Client: I have a nanobody against small ribosomal subunit protein uS17. How does it sit?
Target: MRAVVVGNEVIEPPQKEDCGDKKCPFHGDVTVRGQLMVGRVVSDRMQRTVVVAREAARYVPKYKRYMRVTYKIHAHNPPCVNAHAGDVVLLGETRKLAKTVNFVVLKVIKKAKEGEQ
Starting nanobody: QVQLVESGGGSVQAGGSLRLSCAASGTTSSIKYMGWFRQAPGKEREGVAALFTGDGITYYADSVKGRFTVSLDNAKNTVYLQMNSLKPEDTALYYCAAVSYYISEYLDPELWNYWGQGTQVTVSA

In silico complex, binder last:
Amino acid sequence: MRAVVVGNEVIEPPQKEDCGDKKCPFHGDVTVRGQLMVGRVVSDRMQRTVVVAREAARYVPKYKRYMRVTYKIHAHNPPCVNAHAGDVVLLGETRKLAKTVNFVVLKVIKKAKEGEQ
Amino acid sequence: QVQLVESGGGSVQAGGSLRLSCAASGTTSSIKYMGWFRQAPGKEREGVAALFTGDGITYYADSVKGRFTVSLDNAKNTVYLQMNSLKPEDTALYYCAAVSYYISEYLDPELWNYWGQGTQVTVSA
Repeated sequence: MRAVVVGNEVIEPPQKEDCGDKKCPFHGDVTVRGQLMVGRVVSDRMQRTVVVAREAARYVPKYKRYMRVTYKIHAHNPPCVNAHAGDVVLLGETRKLAKTVNFVVLKVIKKAKEGEQ
Repeated sequence: QVQLVESGGGSVQAGGSLRLSCAASGTTSSIKYMGWFRQAPGKEREGVAALFTGDGITYYADSVKGRFTVSLDNAKNTVYLQMNSLKPEDTALYYCAAVSYYISEYLDPELWNYWGQGTQVTVSA
């Protein structure tokens, strides 16, 4: 098991025991390089893969206004992190882990709300 | 890591102005956003203004738009908050903050990972 280091940021593994996932950045053979970004998990229906949404404002010249644009990212979800729909997560950029997956979930920053209005 | 040191707080009468400064030191090349948050007694910390260090695009809370301006001096790694037309409700402890990853909710304090100790701003009626 190992910490993930990207630039000057250090993310500690969520558990010491090997999670058995070769695509895990803490226990497997995956290096996190490039960008770190935060998003909300919108789907966790797939095994060890989540869909994460990010929103950004982008100027659209046709409409002469800023519009909210949602970007969906498919990320590997190691069992030791085990993010779920609704969670706010930190993603790290990786090599292609699957056809559409080049990010991995590193950490759950905010767990999905429960019993809150 | 990153250290943040605020200055420029103080007392002023309503309608007045103050300029806050925040100097960043340490591994500042990793900083993606810098910004200002505030916390009034009995209230939760709230976002005031944020700036993307790459191209200088700024974000403001609705309550301060048109009155406050955030800016960055890249050469000094220093972010400023110019506060004009101050109101008693602007009274709070103001924190400088920074974050080293890309975020989408720029004024959500839970997403920011470096914080200063805060500087008090008091606005008298």

Consultant: Almost entirely through CDR3. Numbering each chain sequentially, binder residues 101 to 103 lie along the target strand around L36 to V38, flanked by polar contacts with target E9, E55 and K110. The structures are computed, and every verdict on binding rests on a predicted interface score, not a measurement.

Client: What does Y102F do? That CDR3 tyrosine rests against target Q35 and M37 and pairs its backbone with L36 and V38.

Consultant: It is predicted to weaken binding, and the mutant cannot be placed reliably. Only the hydroxyl is lost, so it may matter, though the contacts don't show why.

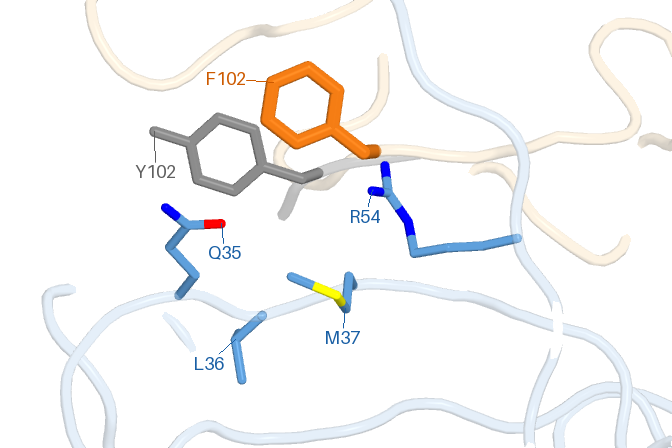
Y102F beside target Q35, L36 and M37, with the old side chain gray, the new one orange and target residues blue. Each close-up shows one of several predicted models, with close polar atoms joined by dashes; a bond that most other predictions lack is treated as absent in the text.

Client: And E110D? Binder E110 lies against target K110 in a salt bridge.

Consultant: The score is about level, so the baseline stays. Aspartate keeps both contacts, suggesting that the charge matters more than its reach.

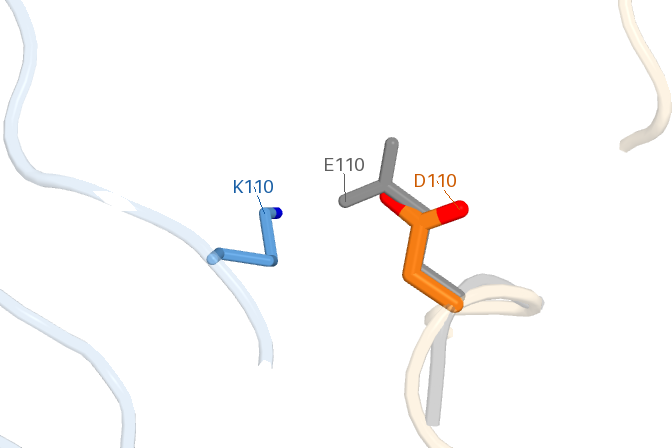
E110D with target K110.

Client: What about Y102R, replacing the ring beside target Q35 and M37?

Consultant: That mutant is inferior by the score, with an uncertain pose. A flexible, charged chain may be a poor substitute for tyrosine against this strand.

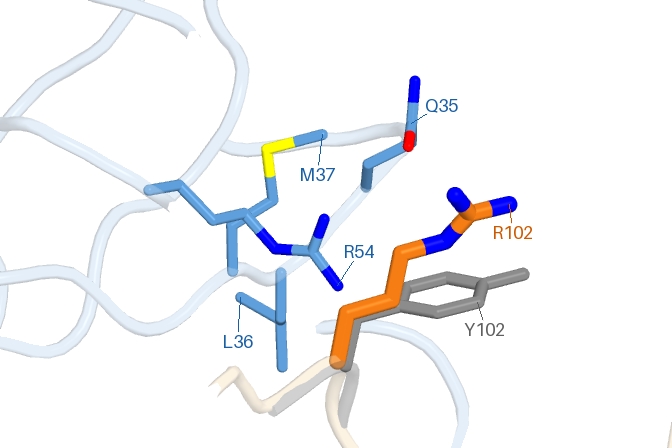
Y102R with target Q35, L36 and M37.

Client: Binder D108 also forms a salt bridge with target K110. How does D108H fare?

Consultant: Predicted binding weakens, and no dependable pose emerges. Histidine is mostly neutral, so losing the attraction to lysine is the likely cost.

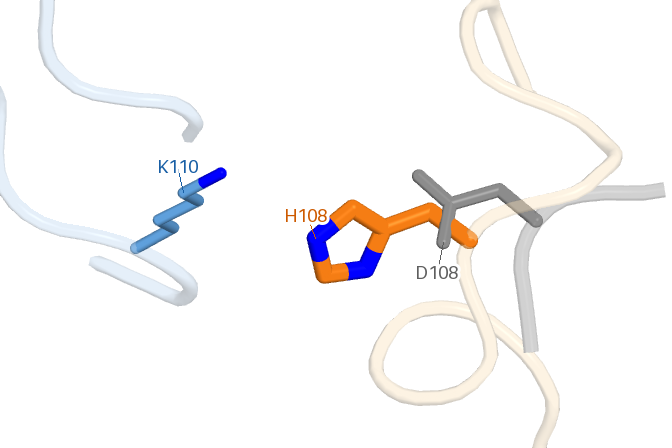
D108H with target K110.

Client: And N113D, where the binder's asparagine hydrogen-bonds to target E9?

Consultant: It is inferior by the score, and its placement is unclear. Aspartate probably removes a hydrogen-bond donor while setting one negative charge against another.

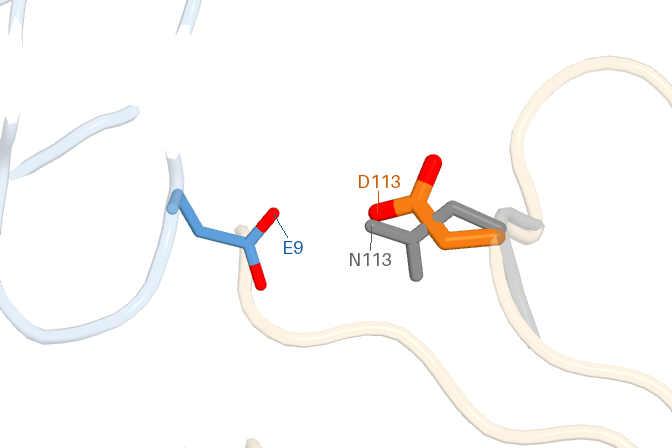
N113D, laid onto the earlier design's pose, with target E9.

Client: Suppose Y101F, Y102S and Y114F come together. Y101 touches target L36, V38 and L90, Y102 pairs with the strand, and Y114 hydrogen-bonds to target E9.

Consultant: Together they are predicted to weaken binding, leaving the pose unresolved. Losing the ring at 102 or the donor at 114 could hurt, but no single change can be blamed.

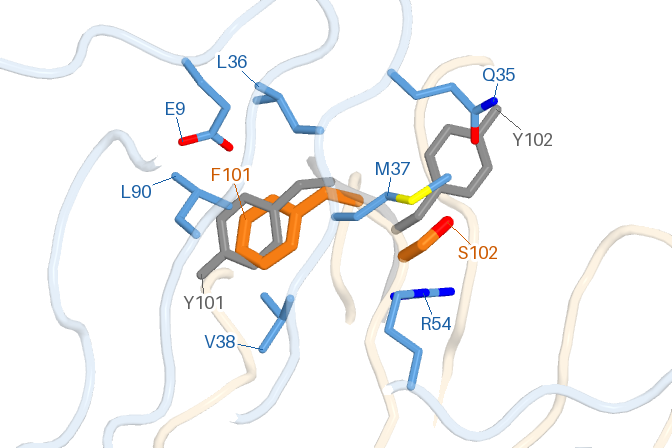
Y102S and Y101F with target E9, L36, M37, V38 and L90.

Client: What of I103L? The isoleucine leans on target V38 and makes a backbone hydrogen bond to target R54.

Consultant: This mutant is superior by the score and becomes the baseline. Leucine only grazes V38 and R54, so the contacts don't explain the gain. Moving the branch away from the backbone might let the loop settle more easily.

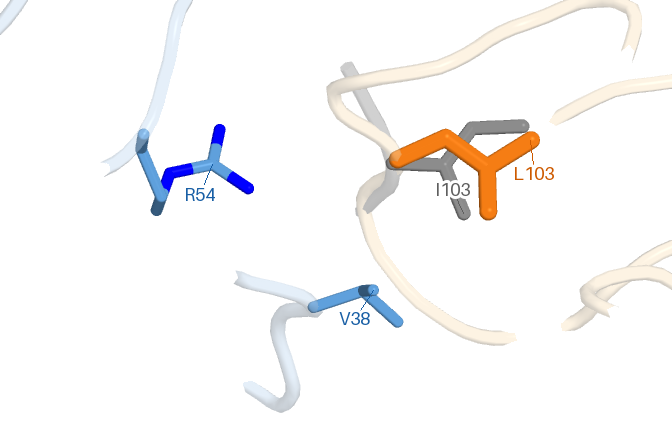
I103L with target V38 and R54.

Client: How about V99M? That CDR3 valine makes no lasting contact with the target.

Consultant: It is predicted to strengthen binding greatly and is carried forward. Methionine reaches target V38, and the pose shifts. Binder Y101 now lies against target E9 and hydrogen-bonds to it, while binder S104 pairs its backbone with V38. Binder T27 leaves target N8, and S100 leaves E9. The longer hydrophobic chain probably helps seat the loop along the strand.

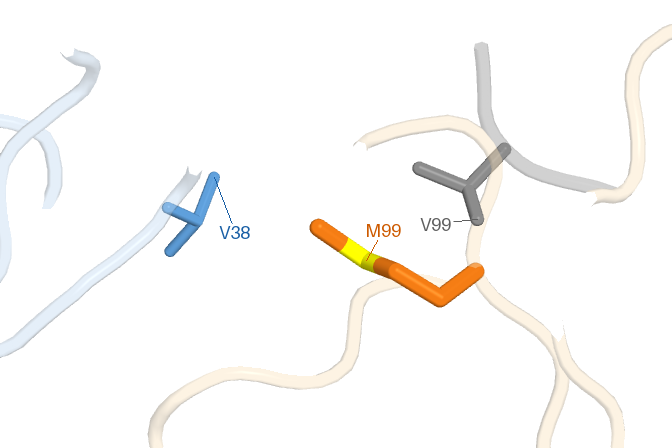
V99M with target V38.

Client: And L103R? In this baseline, the leucine just brushes target M37 and V38.

Consultant: The mutant is far inferior by the score, with no trustworthy pose. Even a lightly touching position can be selective: arginine may bring too much length and charge to a nonpolar surface.

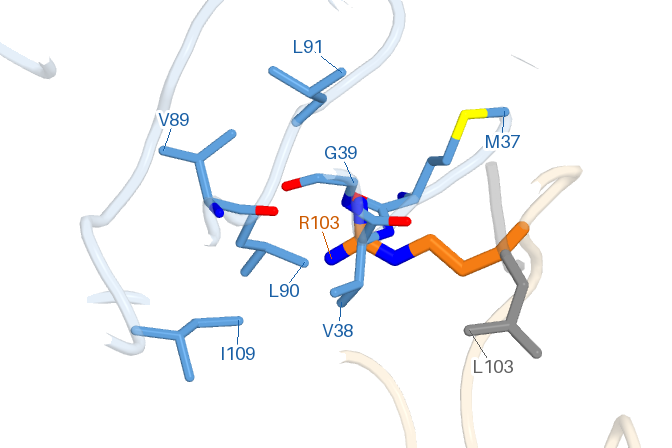
L103R, laid onto the earlier design's pose, with target M37, V38 and L90.

Client: Consider S104I, Y106E and L111S. S104 nestles against target M37 and R54 and hydrogen-bonds to the backbone of V38, A53 and E55. Y106 rests on E55 and bonds to its backbone. L111 covers target V38, G39 and V88.

Consultant: Predicted binding weakens sharply, and the pose is in doubt. Isoleucine may crowd the serine's site, glutamate may repel E55, and serine offers little hydrophobic cover. Their separate shares are unknown.

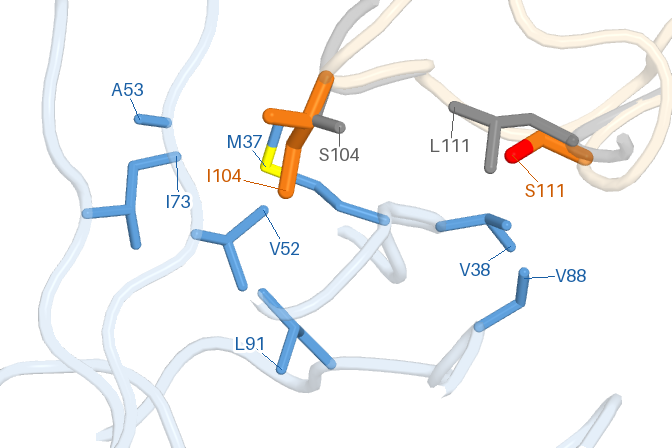
S104I and L111S with target M37, V38, A53 and V88.

Client: What happens with T28I, at a CDR1 position with no stable target contact?

Consultant: Predicted binding is essentially unchanged, and the baseline stands. Isoleucine also stays clear of the target, which probably explains the indifference.

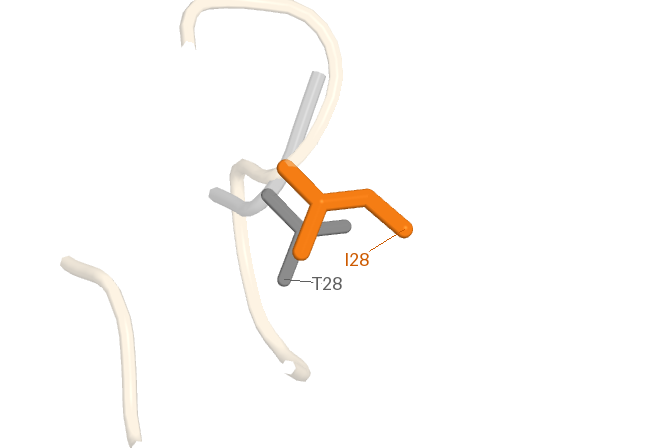
T28I, with no target residue close enough to draw.

Client: And Y101N? The tyrosine hydrogen-bonds to target E9 and lies across E9, L36, V38 and L90.

Consultant: It is predicted to weaken binding. Asparagine keeps only the V38 contact, and binder Y102 loses its backbone bond to L36. Binder Y59 and E105 gain contacts with target A57 and A53, respectively, apparently without compensating. Asparagine seems too short to cover the hydrophobic patch and reach E9.

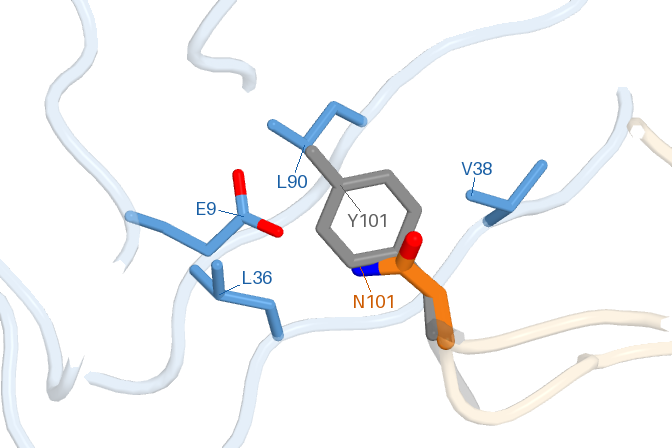
Y101N with target E9, L36, V38 and L90.

Client: How do T28I, E105S and N113Q do together? Binder E105 sits against target E55, while T28 and, by now, N113 make no consistent contact.

Consultant: The combination is superior by the score, and all three changes enter the baseline. S105 hydrogen-bonds to E55, whereas I28 and Q113 remain out of steady contact. Replacing a like charge with a hydroxyl is a plausible reason, and T28I alone made little difference, but neither E105S nor N113Q is isolated.

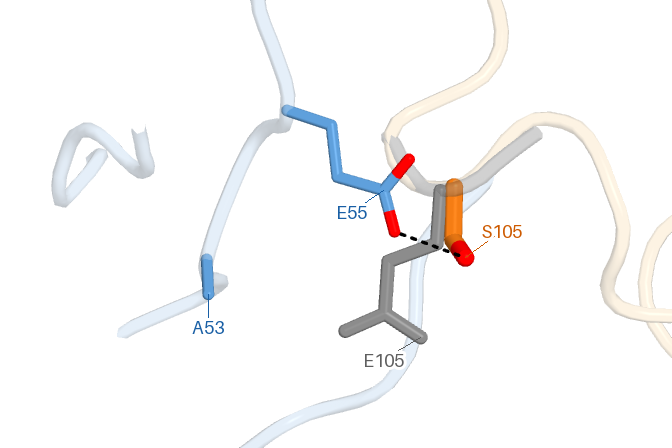
E105S with target A53 and E55.

Client: What about Y101R, S104G and Y106R? Y101 spans target E9 and the hydrophobic patch, S104 bonds to target V38 and E55, and Y106 rests on E55.

Consultant: By the score this is far inferior, and it cannot be positioned with confidence. Arginines near glutamates might look attractive, but both rings and the serine hydroxyl disappear, and glycine may loosen the loop. Any of these could contribute.

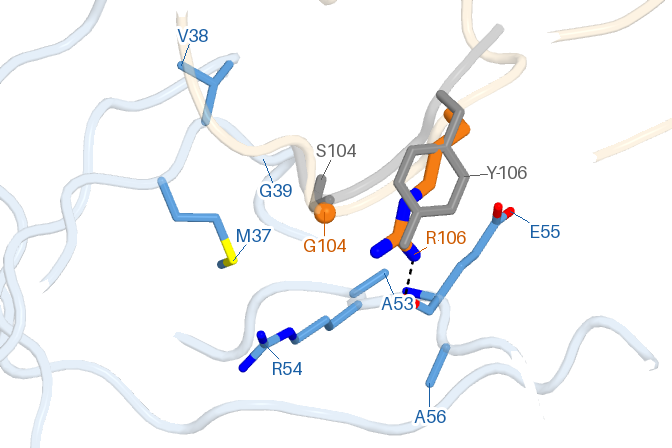
S104G and Y106R with target M37, V38, R54 and E55.

Client: And Y102N? The tyrosine now touches target Q35, L36 and M37, still pairing its backbone with L36 and V38.

Consultant: Binding is predicted to weaken. Asparagine keeps the backbone pairing and the M37 contact and hydrogen-bonds to Q35, but no longer packs against Q35 or L36. Since phenylalanine and arginine also fall short, this site seems to favor the whole tyrosine, ring and hydroxyl together.

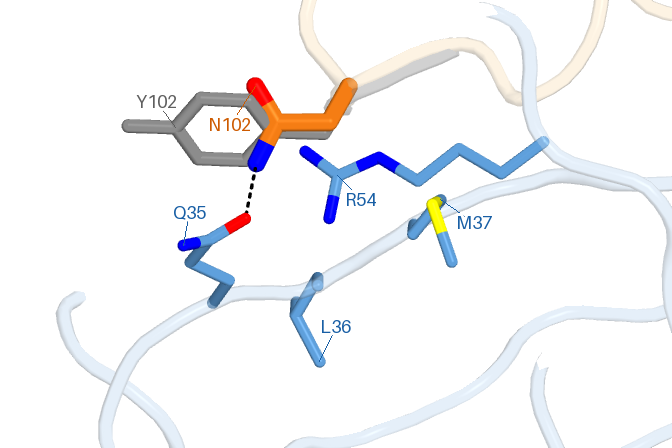
Y102N with target Q35, L36 and M37.

Client: Which design comes out best overall?

Consultant: The one carrying T28I, V99M, I103L, E105S and N113Q. It is far superior to the start by the score, and its predicted interface is confident.
Final nanobody: QVQLVESGGGSVQAGGSLRLSCAASGTISSIKYMGWFRQAPGKEREGVAALFTGDGITYYADSVKGRFTVSLDNAKNTVYLQMNSLKPEDTALYYCAAMSYYLSSYLDPELWQYWGQGTQVTVSA

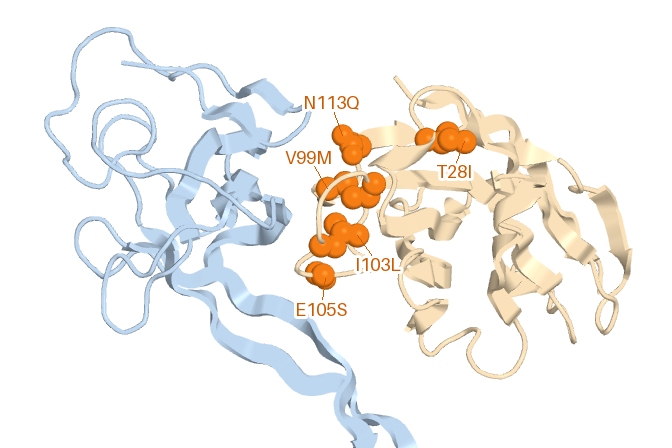
The final complex, with the target pale blue, the binder pale orange and side chains that differ from the start as orange spheres.

Client: So what does this target want from a binder?

Consultant: The predictions favor a CDR3 that pairs its backbone with target L36, V38 and E55 through binder Y102 and S104. Around target V38, they favor hydrophobic cover: a long methionine at binder 99, leucine at 111, and a tyrosine at 101 that also reaches target E9. Position 102 prefers tyrosine, and 103 prefers leucine despite its light contact.

Near target E55, the favored design has small serines at 104 and 105 and tyrosine at 106, although these, like L111, are judged only through combined changes. Acids suit binder 108 and 110, both of which form salt bridges with target R40 in the final model, with E110 also making a backbone hydrogen bond to target K110.

The predictions argue against shrinking the tyrosines at 101 and 102, putting arginine at 102 or 103, removing the charge at 108, and placing acids beside target E9 or, less certainly, E55.